# Changing a minibinder against a cysteine hydrolase

The target is a cysteine hydrolase from the Terrabacteria group.

Target sequence: MSQSTALLVIDVQVGLFMEPNPVYDGAAVVARIQRLIERARQAGVRVVFIQDNDVGPLDSPAWQVHPALDLLPNDLFMRKPYGDAFYQTSLHTALAARNIHHLVITGCKTDMCVDVTSRRAVSLGYDVTLIGDGHTTTDNQFLTAAQSIAYYNAVLDGFGLEDGFGSGEHSITIRTTDEIQL

Starting binder sequence: MLEELKERLQKMDRKELRKEYVAHLKLYLDAMANPENYTEEEIKEIIDEAYVYGHVYQEKVQNEQ

In silico complex, binder last:
Amino acid sequence: MSQSTALLVIDVQVGLFMEPNPVYDGAAVVARIQRLIERARQAGVRVVFIQDNDVGPLDSPAWQVHPALDLLPNDLFMRKPYGDAFYQTSLHTALAARNIHHLVITGCKTDMCVDVTSRRAVSLGYDVTLIGDGHTTTDNQFLTAAQSIAYYNAVLDGFGLEDGFGSGEHSITIRTTDEIQL
Amino acid sequence: MLEELKERLQKMDRKELRKEYVAHLKLYLDAMANPENYTEEEIKEIIDEAYVYGHVYQEKVQNEQ
């Protein structure tokens, strides 16, 4: 049910929204994530904020969660040293203790922490819903941010299914904020 | 001065603290984007205070039950 689901908000931190290289369409993405957080809370879905220590020094303004997101005492907070939110963190233990086996994933960056965490979650036995309009990134040498977002939404959809080179037991599904039912 | 700020913020209600935190974060962002409008001393103070605001706000959220 919804209590077996957690909403992960990956690295939506001030530093990634600052000049000179802010994430693409950041204000709109953050607004969609805040509305999803509100819906998650109304549905009894646990909200998990994840903060990457590489965005800025601990406690620095850049490291803080973006202020457009409301933080509540009942939320979970995880710090991560690396891109994979499960690697060298207590995230899996905290989710397992709460009988969570479905993750709704949002955040930054599409082709970095969102990608690696989403794939790793499937390998750990989670079903994943990646919110296709709830993640973003920056341009790189090959793709604009918009192209990367579209590309990863296409490539990750169905990851873990047998015809997607997985066991078929767990997978990633893409849904927009309007499509997801909490 | 930072210690006095920290003590004042720790006594604030979480919603009031958030308003001050958000206001100060806007000042921080302006200082980082437009450093020519500030002295070096002002920038250092704004940054130091921003650490305190962010730390106290997140600590207050995480420690409330």

All structures and binding outcomes here are computer predictions, not measurements.

1. Is the Gly54 to Ser variant worth making if the goal is tighter binding? No, it is predicted to bind worse than its parent, the starting design. Gly54, in the binder's third helix, only grazes the target's Gln64. With serine the binder cannot be placed reliably, so there are no new contacts to inspect, but this spot may have little room for a side chain.

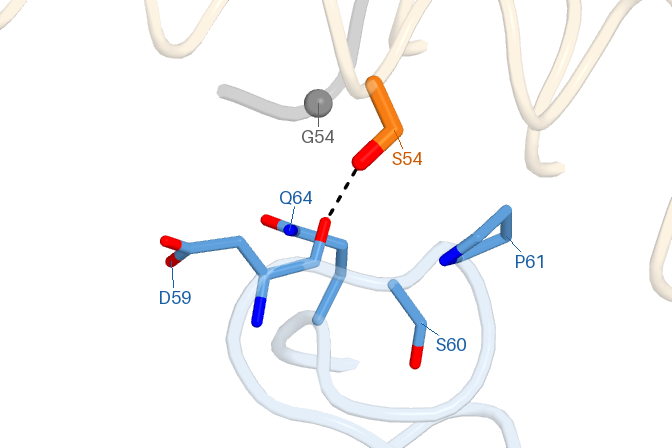
Gly54 to Ser, with the old residue in gray, the new in orange, and the target's Asp59, Ser60, Pro61 and Gln64 in blue. Only one of the repeated predictions is pictured each time, with dashes for its possible hydrogen bonds; the text goes by what most predictions agree on, which may be fewer bonds.

2. Should Tyr28 to His count as a gain in binding? No, it is predicted to lose binding. Tyr28, in the binder's second helix, rests against the target's Met18 and Pro61, while the variant has no dependable bound structure. The smaller, more polar histidine ring probably covers these nonpolar residues less well.

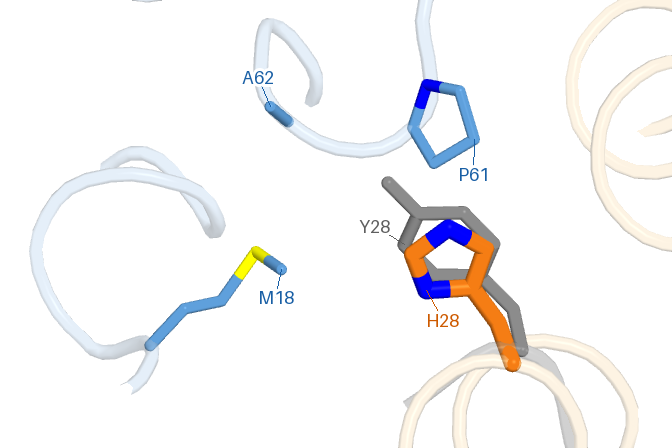
Tyr28 to His, laid onto the parent's pose, with the target's Met18, Pro61 and Ala62.

3. Is Tyr51 to Arg an improvement over the parent? No, the prediction is a large step backward. Tyr51, in the third helix, lies along the target's loop at Asp59, Ser60 and Pro61. Arginine might seem a natural partner for the aspartate, yet no convincing complex emerges, which suggests that the loop favors a broad ring over a flexible, charged chain.

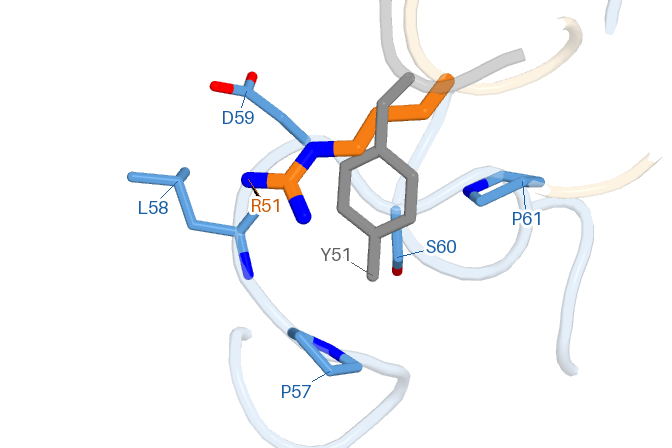
Tyr51 to Arg beside the target's Asp59, Ser60 and Pro61.

4. Does Gln58 to Glu improve binding, or is it a liability? It is predicted to be a serious liability. From the third helix, Gln58 hydrogen bonds to the target's Gln51 and leans on its Trp63. Where the variant sits is uncertain. Glutamate keeps the shape but cannot donate a hydrogen bond, and its charge may be costly to bury here.

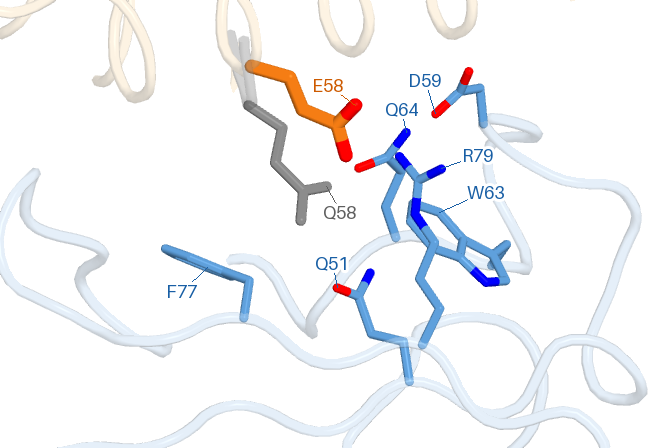
Gln58 to Glu among the target's Gln51, Trp63, Gln64 and Phe77.

5. Should we worry that Tyr51 to His might harm binding? Yes, binding is predicted to worsen. Histidine keeps an aromatic ring where tyrosine meets the target's Asp59, Ser60 and Pro61, but this variant also lacks a trustworthy placement. Being aromatic is apparently not enough, and the ring's size or polarity may matter too.

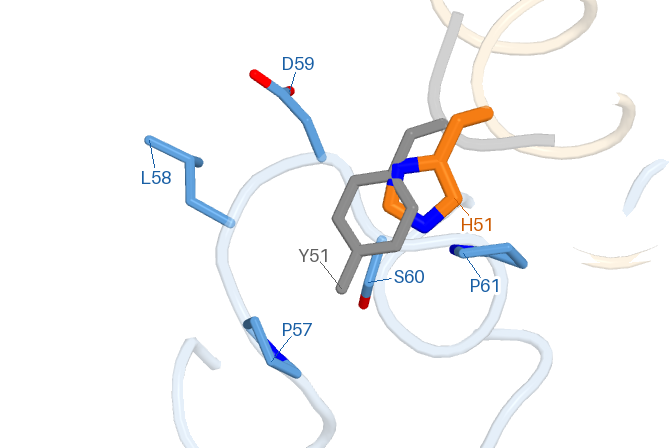
Tyr51 to His along the target's stretch from Pro57 to Pro61.

6. Is Leu25 to Met worth synthesizing for tighter binding? Yes, very likely, as predicted binding is far better. Leu25, in the second helix, touches only the target's Pro67, whereas methionine also reaches its Val14 and Pro61. The longer, unbranched chain seems to fill a nonpolar space that leucine leaves open. The binder's Gln58 also switches its hydrogen bond from the target's Gln51 to Gln64. This variant becomes the parent.

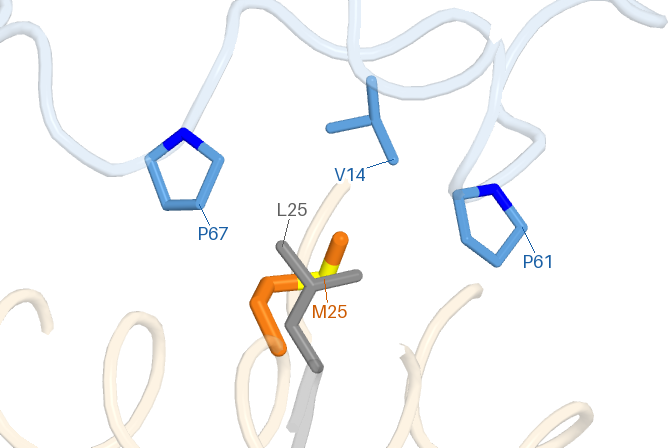
Leu25 to Met with the target's Val14, Pro61 and Pro67.

7. Does Ile47 to Gln qualify as a gain in binding? No, computed binding falls. Both side chains, in the third helix, merely brush the target's Pro61, so the contacts do not explain the loss.

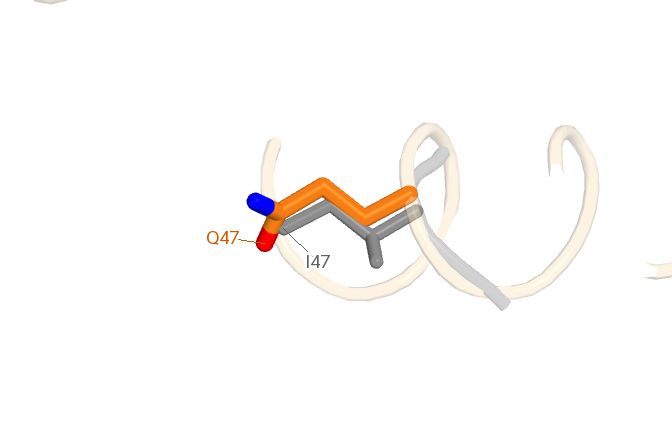
Ile47 to Gln, with no target residue near enough to draw.

8. Does Arg18 to Glu improve on the parent? No, it is modelled as a major setback. Arg18, in the second helix, forms a salt bridge with the target's Asp70 and hydrogen bonds to the backbone of its Pro67 and Leu69. Glutamate makes no lasting contact, and the binder sits differently. Reversing the charge probably replaces an anchor with repulsion from Asp70.

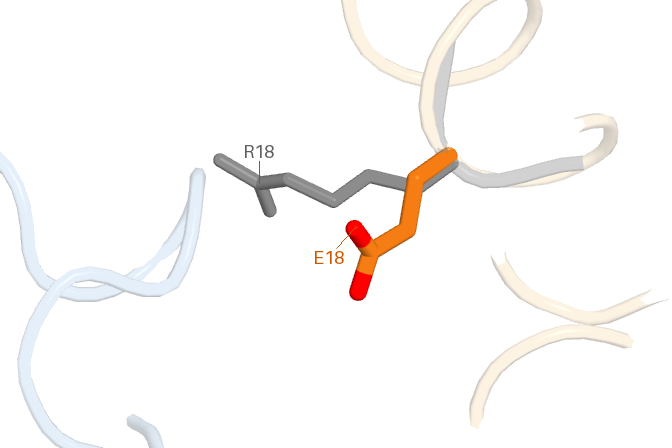
Arg18 to Glu, with the parent laid onto the new pose and no target residue close enough to draw.

9. Is Leu29 to Asp a help or a liability? It is a severe liability in the prediction. Either residue touches the target's Met18 from the second helix, but in the variant the binder's Met25 loses the target's Val14 and Pro61. A charge beside this nonpolar patch likely unsettles the packing. New contacts elsewhere, including a salt bridge from the binder's Arg14 to the target's Asp70, do not compensate.

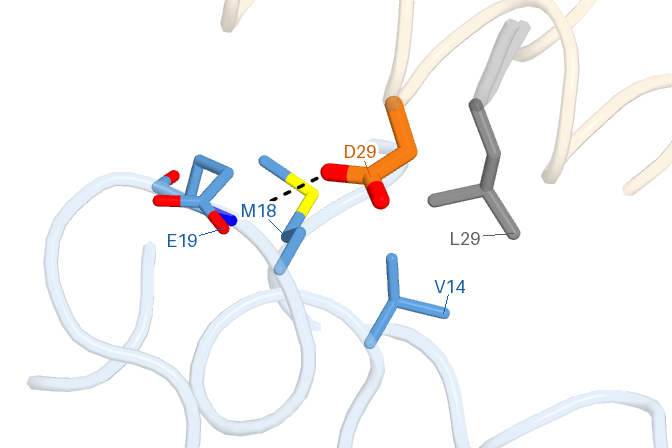
Leu29 to Asp near the target's Val14, Met18 and Glu19.

10. Is there reason to fear that Tyr51 to Leu might hurt binding? Yes, binding is expected to be much weaker. Leucine keeps the target's Pro61 but gives up its Asp59 and Ser60, and the binder's Leu29 loses the target's Met18. Together with the arginine and histidine variants, this suggests that spanning the loop takes something like tyrosine's large, flat side chain.

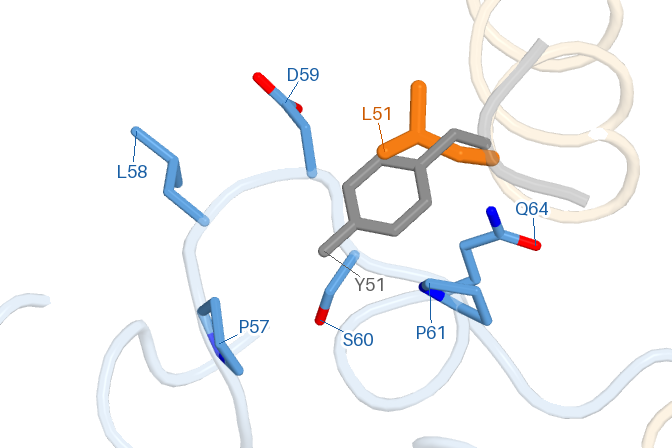
Tyr51 to Leu with the target's Asp59, Ser60, Pro61 and Gln64.

11. Would Gly54 to Glu be worth making to tighten binding? No, it is predicted to bind far worse. Glycine sits lightly against the target's Gln64, and with glutamate no reliable arrangement is found. Since serine also loses ground, crowding is a plausible cause, perhaps aggravated here by the target's nearby, negatively charged Asp59.

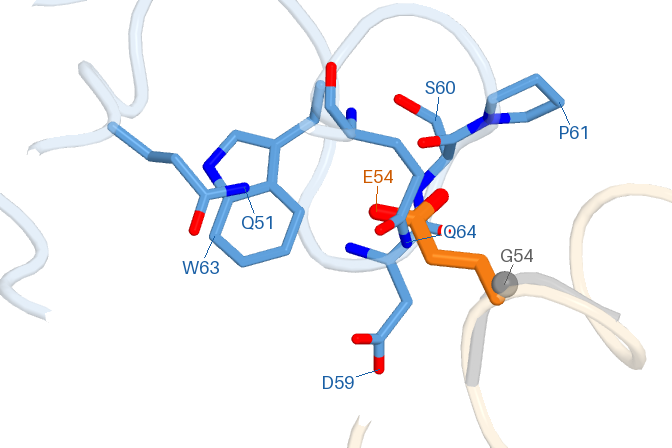
Gly54 to Glu, laid onto the parent's pose, with the target's Gln51, Asp59, Trp63 and Gln64.

12. Should Tyr57 to Arg be considered a gain in binding? Yes, it gains predicted binding. Tyr57, in the third helix, simply rests on the target's Leu71. Arginine keeps that contact and adds hydrogen bonds to the backbone of the target's Val65, His66 and Leu69, likely because its tip can donate to several loop carbonyls at once. The binder's Tyr21 and the backbone of its Ala50 also gain hydrogen bonds to the target's Gln64, while its Arg18 and Gln58 lose theirs to the target's Pro67 and Gln64, respectively. This variant, which retains Met25, becomes the parent.

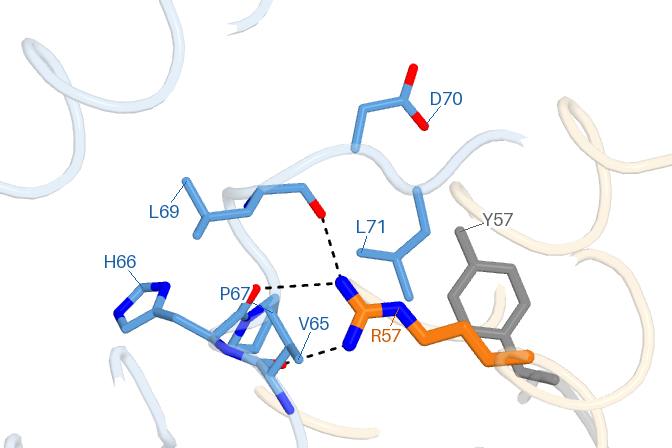
Tyr57 to Arg beside the target's Val65, His66, Leu69 and Leu71.

13. Is Tyr21 to Arg an advance on the parent? No, predicted binding drops sharply. Tyr21, in the second helix, hydrogen bonds to the target's Gln64 and lies against it and Pro67. Arginine instead bonds to the backbone of the target's Pro67 and Leu69 and pairs with its Asp70. Meanwhile the binder's Tyr51 loses the target's Asp59, and Gln58 loses the target's Gln51 and Trp63. The new bonds seem to come at the expense of the third helix's fit.

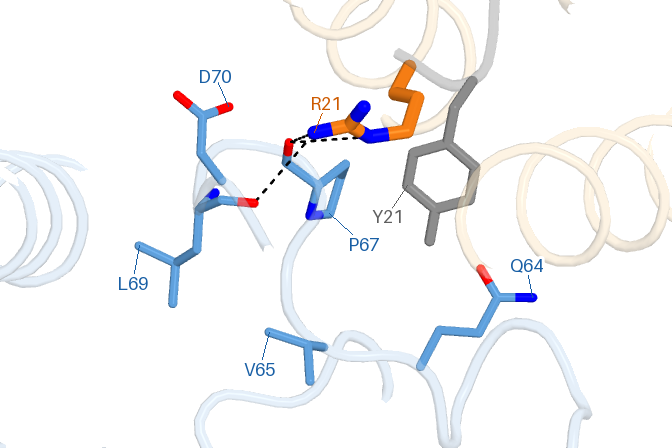
Tyr21 to Arg with the target's Gln64, Pro67, Leu69 and Asp70.

14. Does Leu2 to Lys help binding or hinder it? Neither, as the change is predicted to be neutral. This position is in the binder's first helix, and neither side chain keeps up any contact with the target. The parent retains leucine.

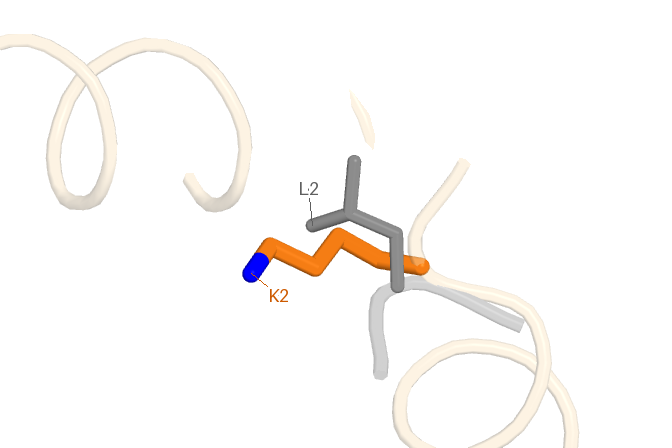
Leu2 to Lys, with no target residue within drawing distance.

15. Should we be concerned that His55 to Asp might wreck binding? No, it seems to leave modelled binding alone. His55, in the third helix, hydrogen bonds to the target's Asp59, whereas aspartate has no steady partner. The binder's Gln58 also loses the target's Gln51 and Trp63, so these contacts appear dispensable here, and their loss alone is unlikely to explain the earlier setbacks. The parent keeps histidine.

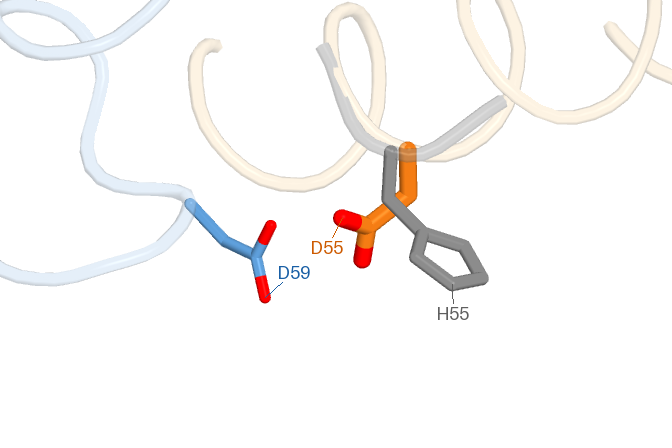
His55 to Asp next to the target's Asp59.

16. Is the binder's Glu64 to Gln variant worth synthesizing for a tighter hold? Probably not, since predicted binding looks unchanged. Both residues, in the binder's closing loop, lie against the target's Pro73, a contact that seems not to need the charge. The change is not carried forward.

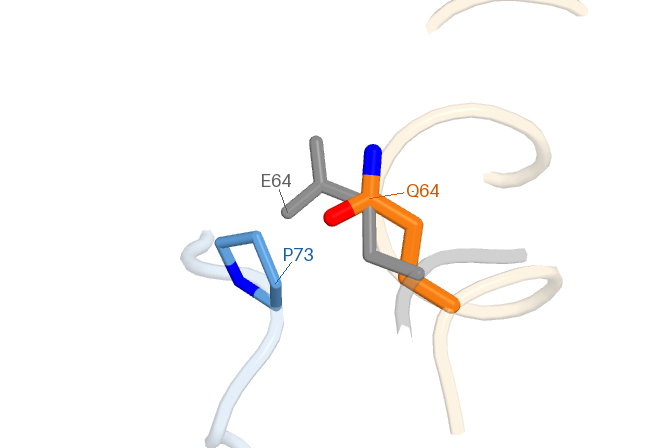
The binder's Glu64 to Gln beside the target's Pro73.

The best design overall combines Leu25 to Met with Tyr57 to Arg. It is predicted to bind far better than the starting design, with a confidently modelled interface.

Final binder sequence: MLEELKERLQKMDRKELRKEYVAHMKLYLDAMANPENYTEEEIKEIIDEAYVYGHVRQEKVQNEQ

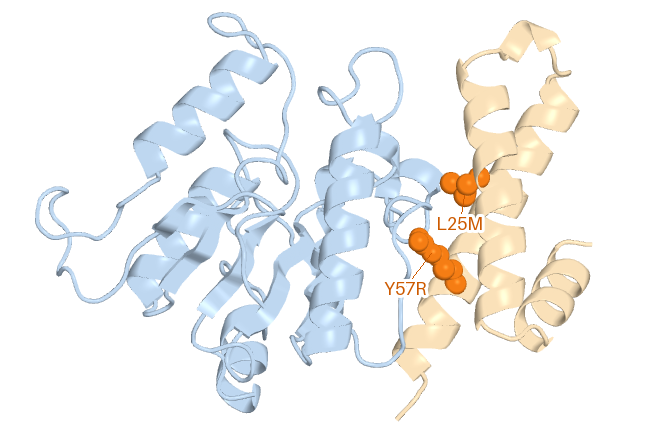
The whole final complex, with the target in pale blue, the binder in pale orange, and the changed side chains, Met25 and Arg57, as orange spheres.

The predictions favor a binder whose second helix covers the target's Val14, Met18, Pro61 and Pro67 with largely nonpolar side chains: a long, flexible methionine at 25, tyrosine at 28 and leucine at 29. In the third helix, they favor tyrosine at 51 to span the target's loop from Asp59 to Pro61, glycine at 54 and an uncharged glutamine at 58. Isoleucine is preferred to glutamine at 47, for reasons the contacts leave unclear.

Along the target's loop from Gln64 to Leu71, the predictions favor well-placed hydrogen bond donors. The binder's Arg18 pairs with the target's Asp70, its Arg57 reaches the loop backbone, and its Tyr21 engages the target's Gln64. Binder positions 2, 55 and 64 tolerate the changes tried, without benefit.

The predictions argue against acidic residues at binder positions 18, 29, 54 and 58, against even a small side chain at 54, and against the tested replacements for the tyrosines at 21, 28 and 51. They also caution against counting a new salt bridge as progress when it costs packing elsewhere.